# Fitting a nanobody to an aromatic surface on a DUF1905 protein

Exposed aromatic rings pose a particular problem for a binder. They offer nonpolar surface to bury, but here they lie among lysines and backbone groups that need polar partners once water is displaced. The target is a DUF1905 domain-containing protein from Alphaproteobacteria, and the site spans both strands and loops.

Target sequence: MSSDIPPLAHIRFTGTVIEWRGPAPFFFIAVPSDLVETVRRAARLASYGWGVVPVQASVNDTAFTTSLFPKDGGYLLPLKVVVRKNAGIALGDTVTVDIQVAGKDGM

Starting nanobody: EVQLVESGGGVVQPGRSLRLSCAASGFTDDIYIMHWVRQAPGKGLEWIGNIILSISTAYNPSLKSLVTISRDDSTNTLYLQMNSLRAEDTAIYYCARTPLGGEPSLEDLDSWGKGTLVTVSS

Folding the sequences together gives this model.
């Protein structure tokens, strides 16, 4: 069941799996532009000061923890191999995304 | 076994620039967050900034105009470019790593280099 502490932000959207190639391919989903400020405000309220935002996420009902990365004024949700395999998703797929930014104690 | 080795420190005059390197090896994960942190004599640790892969950077706002973090996309080599150095920039400079999903805290940096000393002096 849900945590007793409400999240500082809870966003839901559909997104497309995208790729960045470095030495190896890496996969992400971009947070839609109209939800970016919701994430940024939650990060400020939690005093997350390093640009990255720790989150509880799910894609197509596969849950995981990770961090959102700041990029070009927005955020990227990284998808590790194990998450992609468990969720059965690949490059170019459209998926349902749920992201929660947890509050710290005493918020 | 993760190893982080900083280099490029030394004595420099105020107003000059310096580029530090961090050679990283032994990583098993493909995605990680790399940081630069410094400690001036008699002071606590100060976070300078971080980089994720070669695509995302963030900086301590008080240092943002003076530093640039970059990464060679073909290796695990991390760089810190420092400009307009001042005496207060004298410190041991460390590179370090954070896992994804952890709280952003200096106490959660799980791998550290030995550091490289930068002395800014006339």
């Amino acid at each position: 069941m849900s945590s007793d502490i409400p999240p500082l932000a809870h966003i839901r959207f559909t997104g497309t799996v995208i790729e960045w190639r470095g030495p190896a391919p890496f996969f992400f989903i971009a947070v839609p532009s109209d939800l970016v400020e919701t994430v940024r405000r939650a990060a400020r309220l939690a005093s997350y000061g390093w640009g990255v935002v720790p989150v509880q996420a799910s894609v197509n009902d596969t849950a995981f923890t990770t961090s959102l990365f700041p990029k070009d004024g927005g955020y990227l949700l990284p998808l590790k191999v194990v998450v992609r395999k468990n969720a059965g998703i690949a490059l170019g797929d459209t998926v349902t995304v749920d992201i929660q930014v947890a509050g710290k104690d005493g918020m | 076994e993760v190893q982080l080795v900083e280099s490029g420190g030394g004595v420099v005059q105020p107003g000059r620039s310096l580029r530090l390197s961090c050679a990283a090896s032994g990583f098993t994960d493909d995605i990680y967050i790399m940081h630069w942190v410094r400690q001036a004599p008699g002071k606590g640790l100060e976070w300078i900034g971080n980089i994720i892969l070669s695509i995302s950077t963030a900086y301590n706002p008080s240092l943002k105009s003076l530093v640039t973090i970059s990464r060679d996309d073909s290796t695990n080599t991390l760089y810190l470019q420092m400009n307009s150095l001042r005496a207060e920039d004298t410190a041991i400079y460390y590179c370090a790593r954070t896992p994804l999903g952890g709280e952003p805290s200096l106490e959660d940096l799980d791998s550290w280099g030995k550091g490289t000393l930068v002395t800014v002096s006339s």

Numbering is sequential along each chain and follows no antibody scheme. All structures and outcomes here are computed predictions, not measurements.

In the starting model, binder His35, Trp47, Pro104, Leu106 and Leu109 gather around target Trp50, on a loop. The binder's CDR1 and CDR2 loops cover target Trp20, Phe26, Phe28 and Phe69, on the strands. Each candidate is made from the best design so far and compared with it.

## 1. A58V and S105T

The predicted effect of A58V with S105T is positive. In CDR2, Ala58 only grazes target Trp50 and Gly51, whereas valine rests against both and reaches target Pro70. In CDR3, threonine at 105 stays as marginal to target Trp50 as serine, while neighboring binder Pro104 gains contact with target Gly49. Valine's extra methyl groups plausibly fill spare room, although the substitutions are not tested separately. Both carry forward.

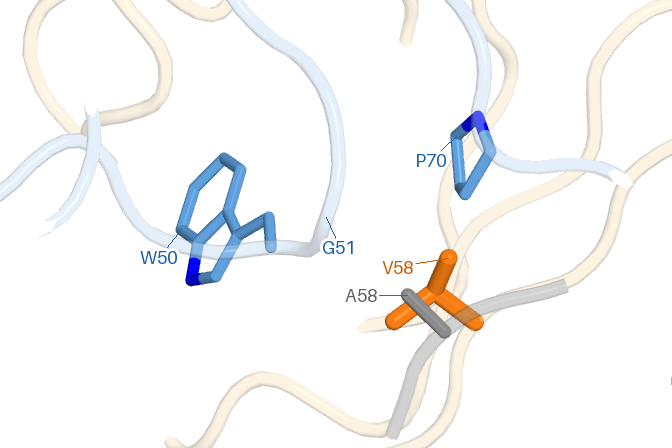
A58V beside target Trp50, Gly51 and Pro70, with the old side chain gray, the new one orange and target residues blue. Each close-up shows one of several predicted models, with close polar atoms joined by dashes; the text counts only contacts that most of the models share.

## 2. T28S, V58N and P99E

The calculation favors T28S, V58N and P99E together. Pro99 in CDR3 has no lasting target contact, but its replacement, glutamate, forms a salt bridge with target Lys80. Asn58 keeps valine's contacts with target Trp50, Gly51 and Pro70, and binder position 28 in CDR1 remains off the interface. The new charge pair is the most visible explanation, though its share is unknown. This candidate becomes the best design so far.

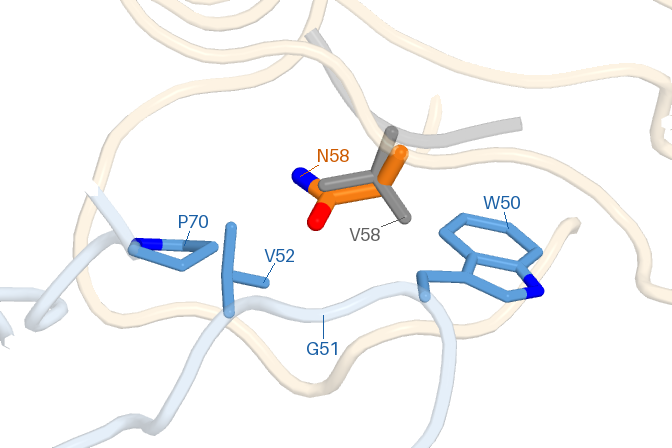
V58N with target Trp50, Gly51, Val52 and Pro70.

## 3. D29L, I31W and N58Q

Combining D29L, I31W and N58Q has a strongly negative predicted effect. In CDR1, Ile31 lies against target Phe26 and Phe28; tryptophan keeps the former but trades the latter for target Lys80. Leu29 loses aspartate's faint contact with target Phe26, which binder Asp30 now meets, and Gln58 retains asparagine's partners. The broad indole may fit the phenylalanines less well than isoleucine does, but any of these substitutions could contribute. None is kept.

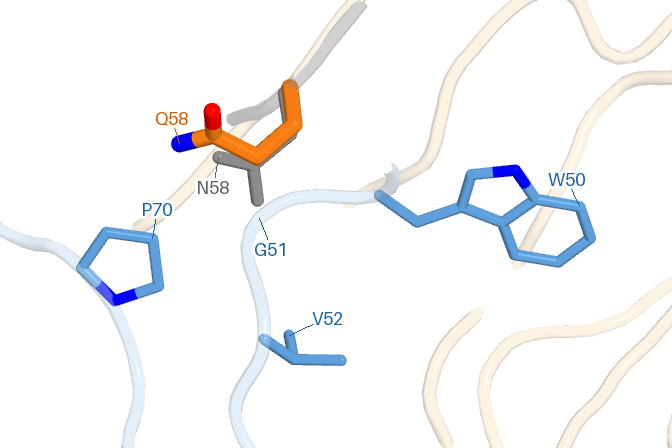
N58Q with target Trp50, Gly51, Val52 and Pro70.

## 4. I55V and E103Y

I55V with E103Y is heavily disfavored by the calculation. Ile55 in CDR2 touches target Trp20, Phe28, Phe69 and Lys71, and its backbone hydrogen-bonds to that lysine. Valine, a carbon smaller, loses the phenylalanines and the bond, while binder Ser56 also leaves target Phe69.

In CDR3, Glu103 merely brushes target Tyr48 and Lys104. Tyrosine settles against these and target Asp105, and hydrogen-bonds to the target backbone from Gly103 to Gly106. Those additions may not offset the loosening of CDR2, a reminder that new contacts alone do not make a better design. Both substitutions are dropped.

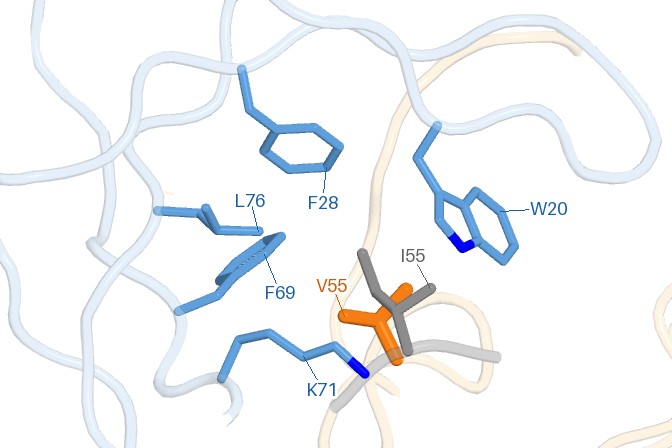
I55V with target Trp20, Phe28, Phe69 and Lys71.

## 5. S56M and P104F

For S56M with P104F, the predicted effect is large and negative. Ser56 in CDR2 contacts target Phe69 and hydrogen-bonds to the backbone of target Pro70. Pro104 in CDR3 nestles among target Tyr48, Gly49, Trp50 and Pro54. The candidate cannot be placed reliably, so its contacts are unknown. Losing serine's hydroxyl or proline's compact, rigid ring could be responsible, and both original residues stay.

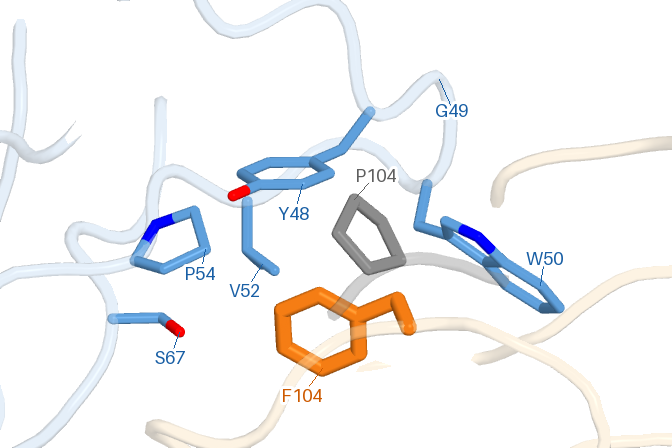
P104F with target Tyr48, Gly49, Trp50 and Pro54.

## 6. L53Y and L106I

The calculation strongly disfavors L53Y paired with L106I. In CDR2, Tyr53 keeps leucine's contacts with target Trp20 and Phe26 and adds target Pro23. In CDR3, Ile106 still meets target Trp50. Elsewhere, target Phe69 exchanges binder Ile55 and Ser56 for Ile31 and Leu100, and binder Asp30 gains a hydrogen bond to the backbone of target Val81. This suggests a shift in seating, but the contacts do not clearly explain so large a decline. The candidate is set aside.

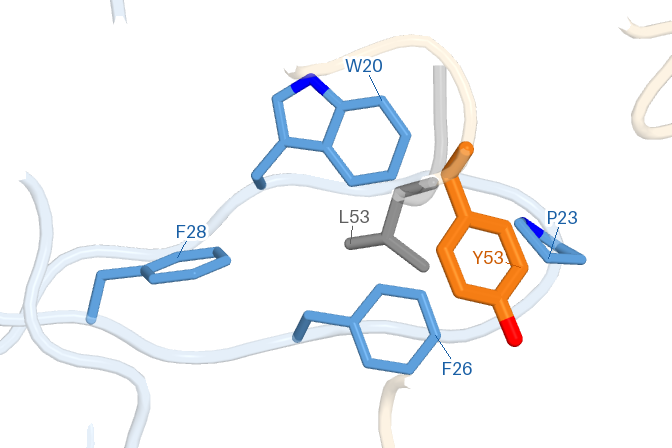
L53Y with target Trp20, Pro23 and Phe26.

## 7. G101Y

On its own, G101Y has a sharply negative predicted effect. The backbone of Gly101 in CDR3 hydrogen-bonds to target Ser67, on a strand. Tyrosine touches target Thr65 and Thr66 but gives up that bond. The disturbance spreads: binder Ile55 loses its hydrogen bond to target Lys71, binder Leu100 leaves target Thr66, and binder Pro104 leaves target Tyr48. Having no side chain probably lets glycine bring the loop close to the strand, and it is retained.

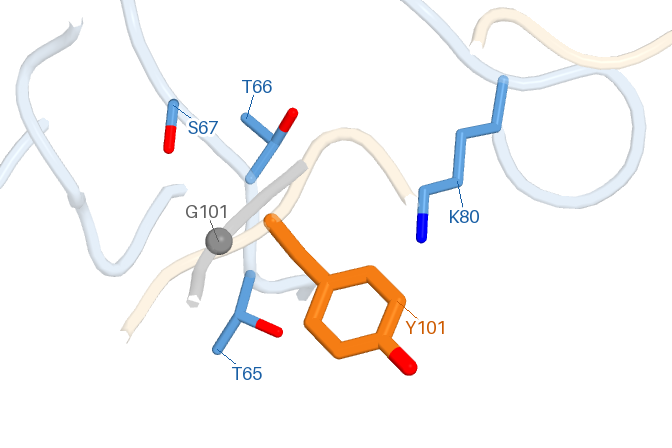
G101Y with target Thr65, Thr66, Ser67 and Lys80.

## 8. I55Y

The single substitution I55Y is strongly disfavored by the calculation. Isoleucine sits among target Trp20, Phe28, Phe69 and Lys71, whereas the tyrosine candidate yields no dependable arrangement. An aromatic neighborhood does not necessarily welcome another ring: a long, flat side chain with a polar tip may not fit where a branched aliphatic one does. Ile55 stays.

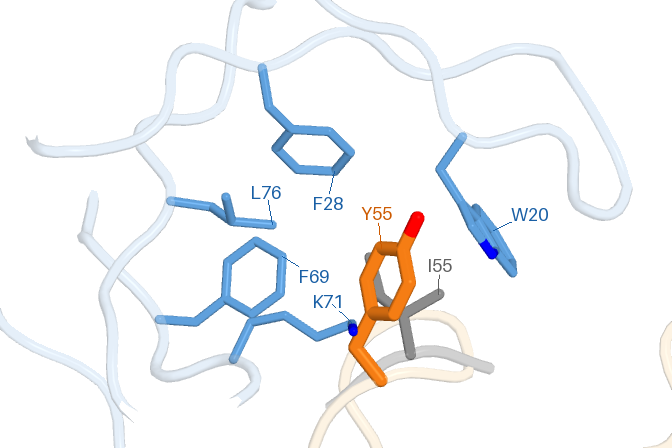
I55Y with target Trp20, Phe28, Phe69 and Lys71.

## 9. I55T and S56W

Together, I55T and S56W have a very negative predicted effect. The modelled complex is too uncertain to show what replaces their contacts with the target's aromatic cluster, Pro70 and Lys71. Threonine brings a hydroxyl to a largely nonpolar spot, while tryptophan puts bulk in place of a small hydrogen-bonding side chain. Either might unseat CDR2, and neither carries forward.

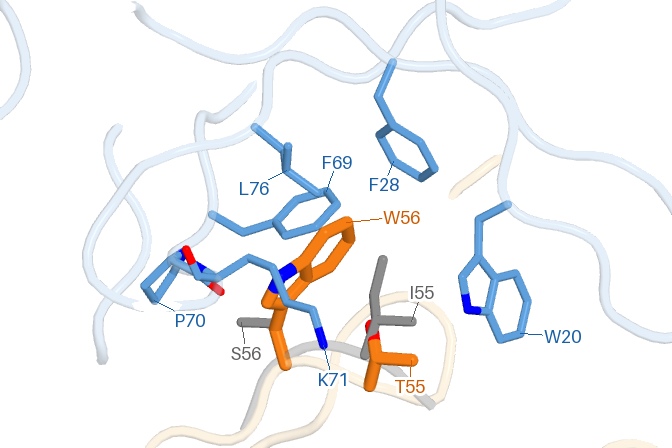
I55T and S56W laid onto the earlier design's pose, with target Trp20, Phe28, Phe69, Pro70 and Lys71.

## 10. I52N and L106V

The candidate carrying I52N and L106V is disfavored by a wide margin. In the best design so far, Ile52 in CDR2 covers target Phe69 and Leu106 in CDR3 leans on target Trp50. No trustworthy placement emerges after the change. A polar amide at one position and a shorter side chain at the other plausibly leave both rings less well covered. The pair is discarded.

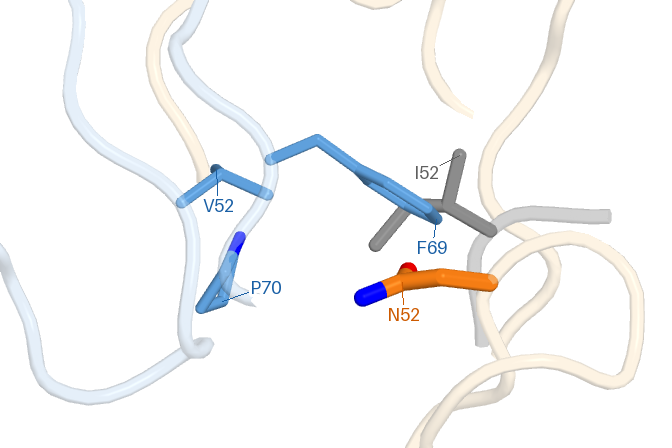
I52N with target Val52, Phe69 and Pro70.

## 11. H35W and S54M

With H35W and S54M, the predicted effect is strongly negative. His35 in CDR1 adjoins target Trp50, and Ser54 in CDR2 adjoins target Trp20. Both replacements add volume where the binder already meets a tryptophan, so crowding is a reasonable guess, though the candidate's position is too uncertain to confirm it. The best design so far is unchanged.

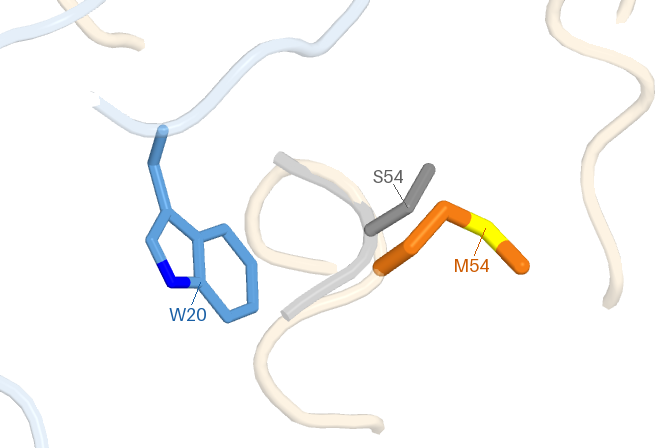
S54M with target Trp20.

## 12. I55W, S56W and N58L

The calculation heavily disfavors the combination of I55W, S56W and N58L. Trp55 keeps isoleucine's neighbors and adds target Leu76, but loses the backbone hydrogen bond to target Lys71. Trp56 lies against target Gly51 and Pro70 without serine's hydrogen bond, and Leu58 retains only target Trp50. Farther away, binder Ile33, Ser54 and Leu106 lose their contacts while binder residues 29 to 31 gain others. The added bulk appears to displace CDR2 at the expense of its polar anchors. All three substitutions are dropped.

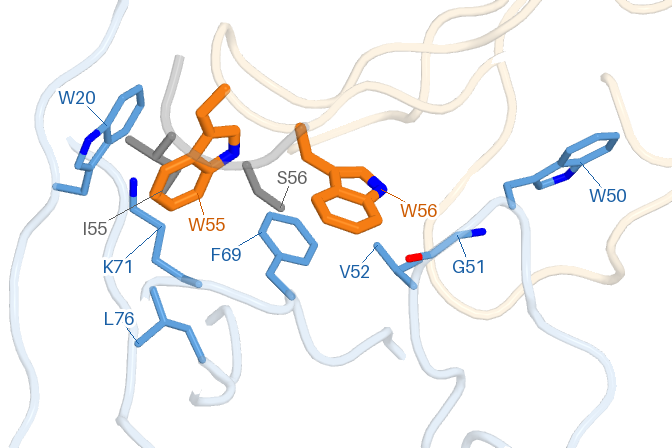
I55W and S56W with target Trp20, Gly51, Phe69, Lys71 and Leu76.

## 13. I31K, S56F and L106F

A large negative predicted effect follows from I31K, S56F and L106F. Lys31 makes no stable contact, abandoning isoleucine's place against target Phe26 and Phe28. Phe56 reaches target Phe28, Lys71 and Leu76 but lacks serine's bond to target Pro70, while Phe106 still meets target Trp50. Binder Leu53 and Ser54 also leave target Trp20, and binder Ile55 leaves target Phe28. A charge beside nonpolar rings and extra bulk in CDR2 may both be costly. The candidate is not kept.

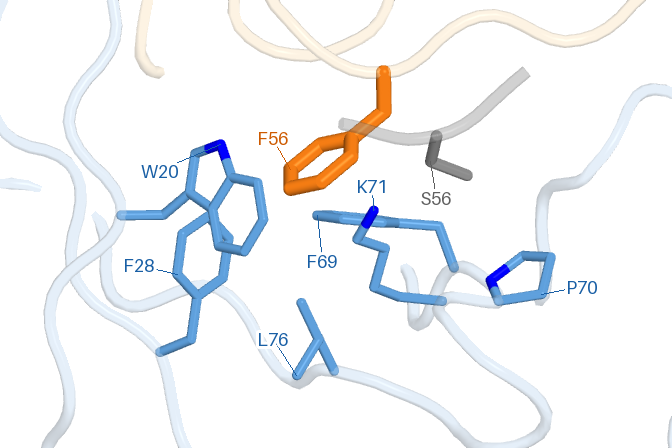
S56F with target Phe28, Phe69, Pro70, Lys71 and Leu76.

## 14. I33N and L53P

I33N with L53P is strongly disfavored by the calculation. Ile33 in CDR1 rests on target Val52, and Leu53 spans target Trp20 and Phe26. The new contacts cannot be read because the predicted orientation is unreliable. Asparagine is probably a poorer partner for valine, and proline both shortens the side chain's reach and constrains the CDR2 backbone. Neither is adopted.

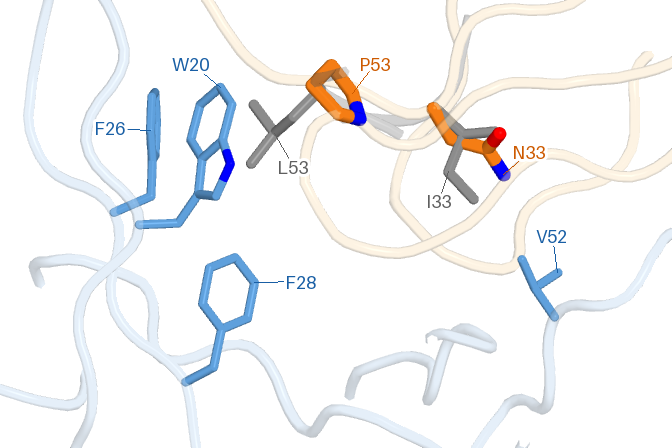
L53P and I33N laid onto the earlier design's pose, with target Trp20, Phe26, Phe28 and Val52.

## 15. D108G

D108G alone has a positive predicted effect. Neither aspartate nor glycine at this CDR3 position makes lasting contact with the target, so the contacts do not explain the gain. Removing a charge or freeing the backbone might help the loop position binder Leu106 and Leu109, but that is conjecture. Gly108 joins the best design so far.

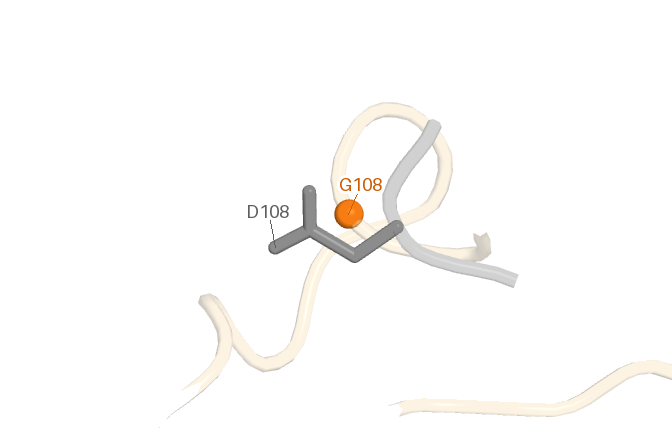
D108G, with no target residue near enough to be drawn.

## 16. N58Y and T98H

The pairing of N58Y and T98H is favored by the calculation. Tyr58 keeps asparagine's contacts with target Trp50 and Gly51 but not target Pro70. In CDR3, His98 just reaches target Val52, where threonine has no lasting contact, and binder Ile52 loses touch with that valine. A tyrosine ring may suit the flat surface of a tryptophan next to a glycine, although the contacts do not settle which substitution helps. Both are kept.

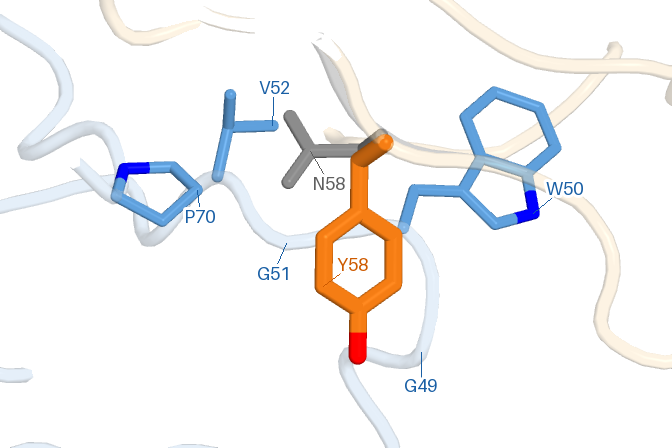
N58Y with target Trp50, Gly51, Val52 and Pro70.

## The resulting design

Candidate 16 is the best overall: EVQLVESGGGVVQPGRSLRLSCAASGFSDDIYIMHWVRQAPGKGLEWIGNIILSISTYYNPSLKSLVTISRDDSTNTLYLQMNSLRAEDTAIYYCARHELGGEPTLEGLDSWGKGTLVTVSS

It differs from the start by T28S, A58Y, T98H, P99E, S105T and D108G. The calculation favors it over the starting nanobody by a wide margin and predicts its interface with confidence.

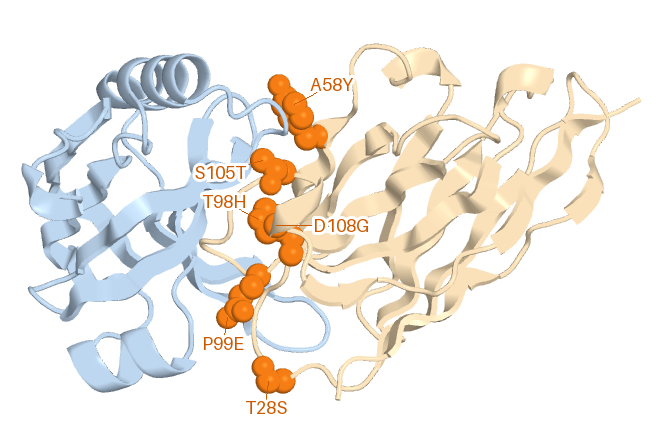
The whole final complex, with the target pale blue, the binder pale orange and side chains that differ from the start as orange spheres.

## What this target wants from a binder

On the target's strands, the predictions favor medium-sized aliphatic side chains. Binder Ile31, Ile52, Leu53 and Ile55 cover target Trp20, Phe26, Phe28 and Phe69, with binder Ile33 on nearby target Val52. Around target Trp50, they favor an enclosure of binder His35, Trp47, Tyr58, Pro104, Leu106 and Leu109. Position 58 seems the most adaptable of these, since valine, asparagine and tyrosine each appear in a favored candidate, though glutamine and leucine appear in disfavored ones.

The favored designs also preserve close polar contacts: binder Asn50 and Ser56 bond to the backbone of target Trp50 and Pro70, and the backbone of binder Ile55 and Gly101 bonds to target Lys71 and Ser67. Binder Leu100 lies against target Thr66, Pro78 and Lys80. An acidic residue at binder position 99 may help near that lysine, though its salt bridge is not among the final model's contacts.

The clearest things to avoid are tyrosines at binder positions 55 and 101, each disfavored alone. Combined substitutions argue more tentatively against bulk at 56, smaller or larger residues at 55, and polar replacements at 31, 33 and 52. For better predicted binding, keep the aliphatic core and the small Ser56 and Gly101, and explore position 58 and CDR3 positions with little direct contact, such as 108.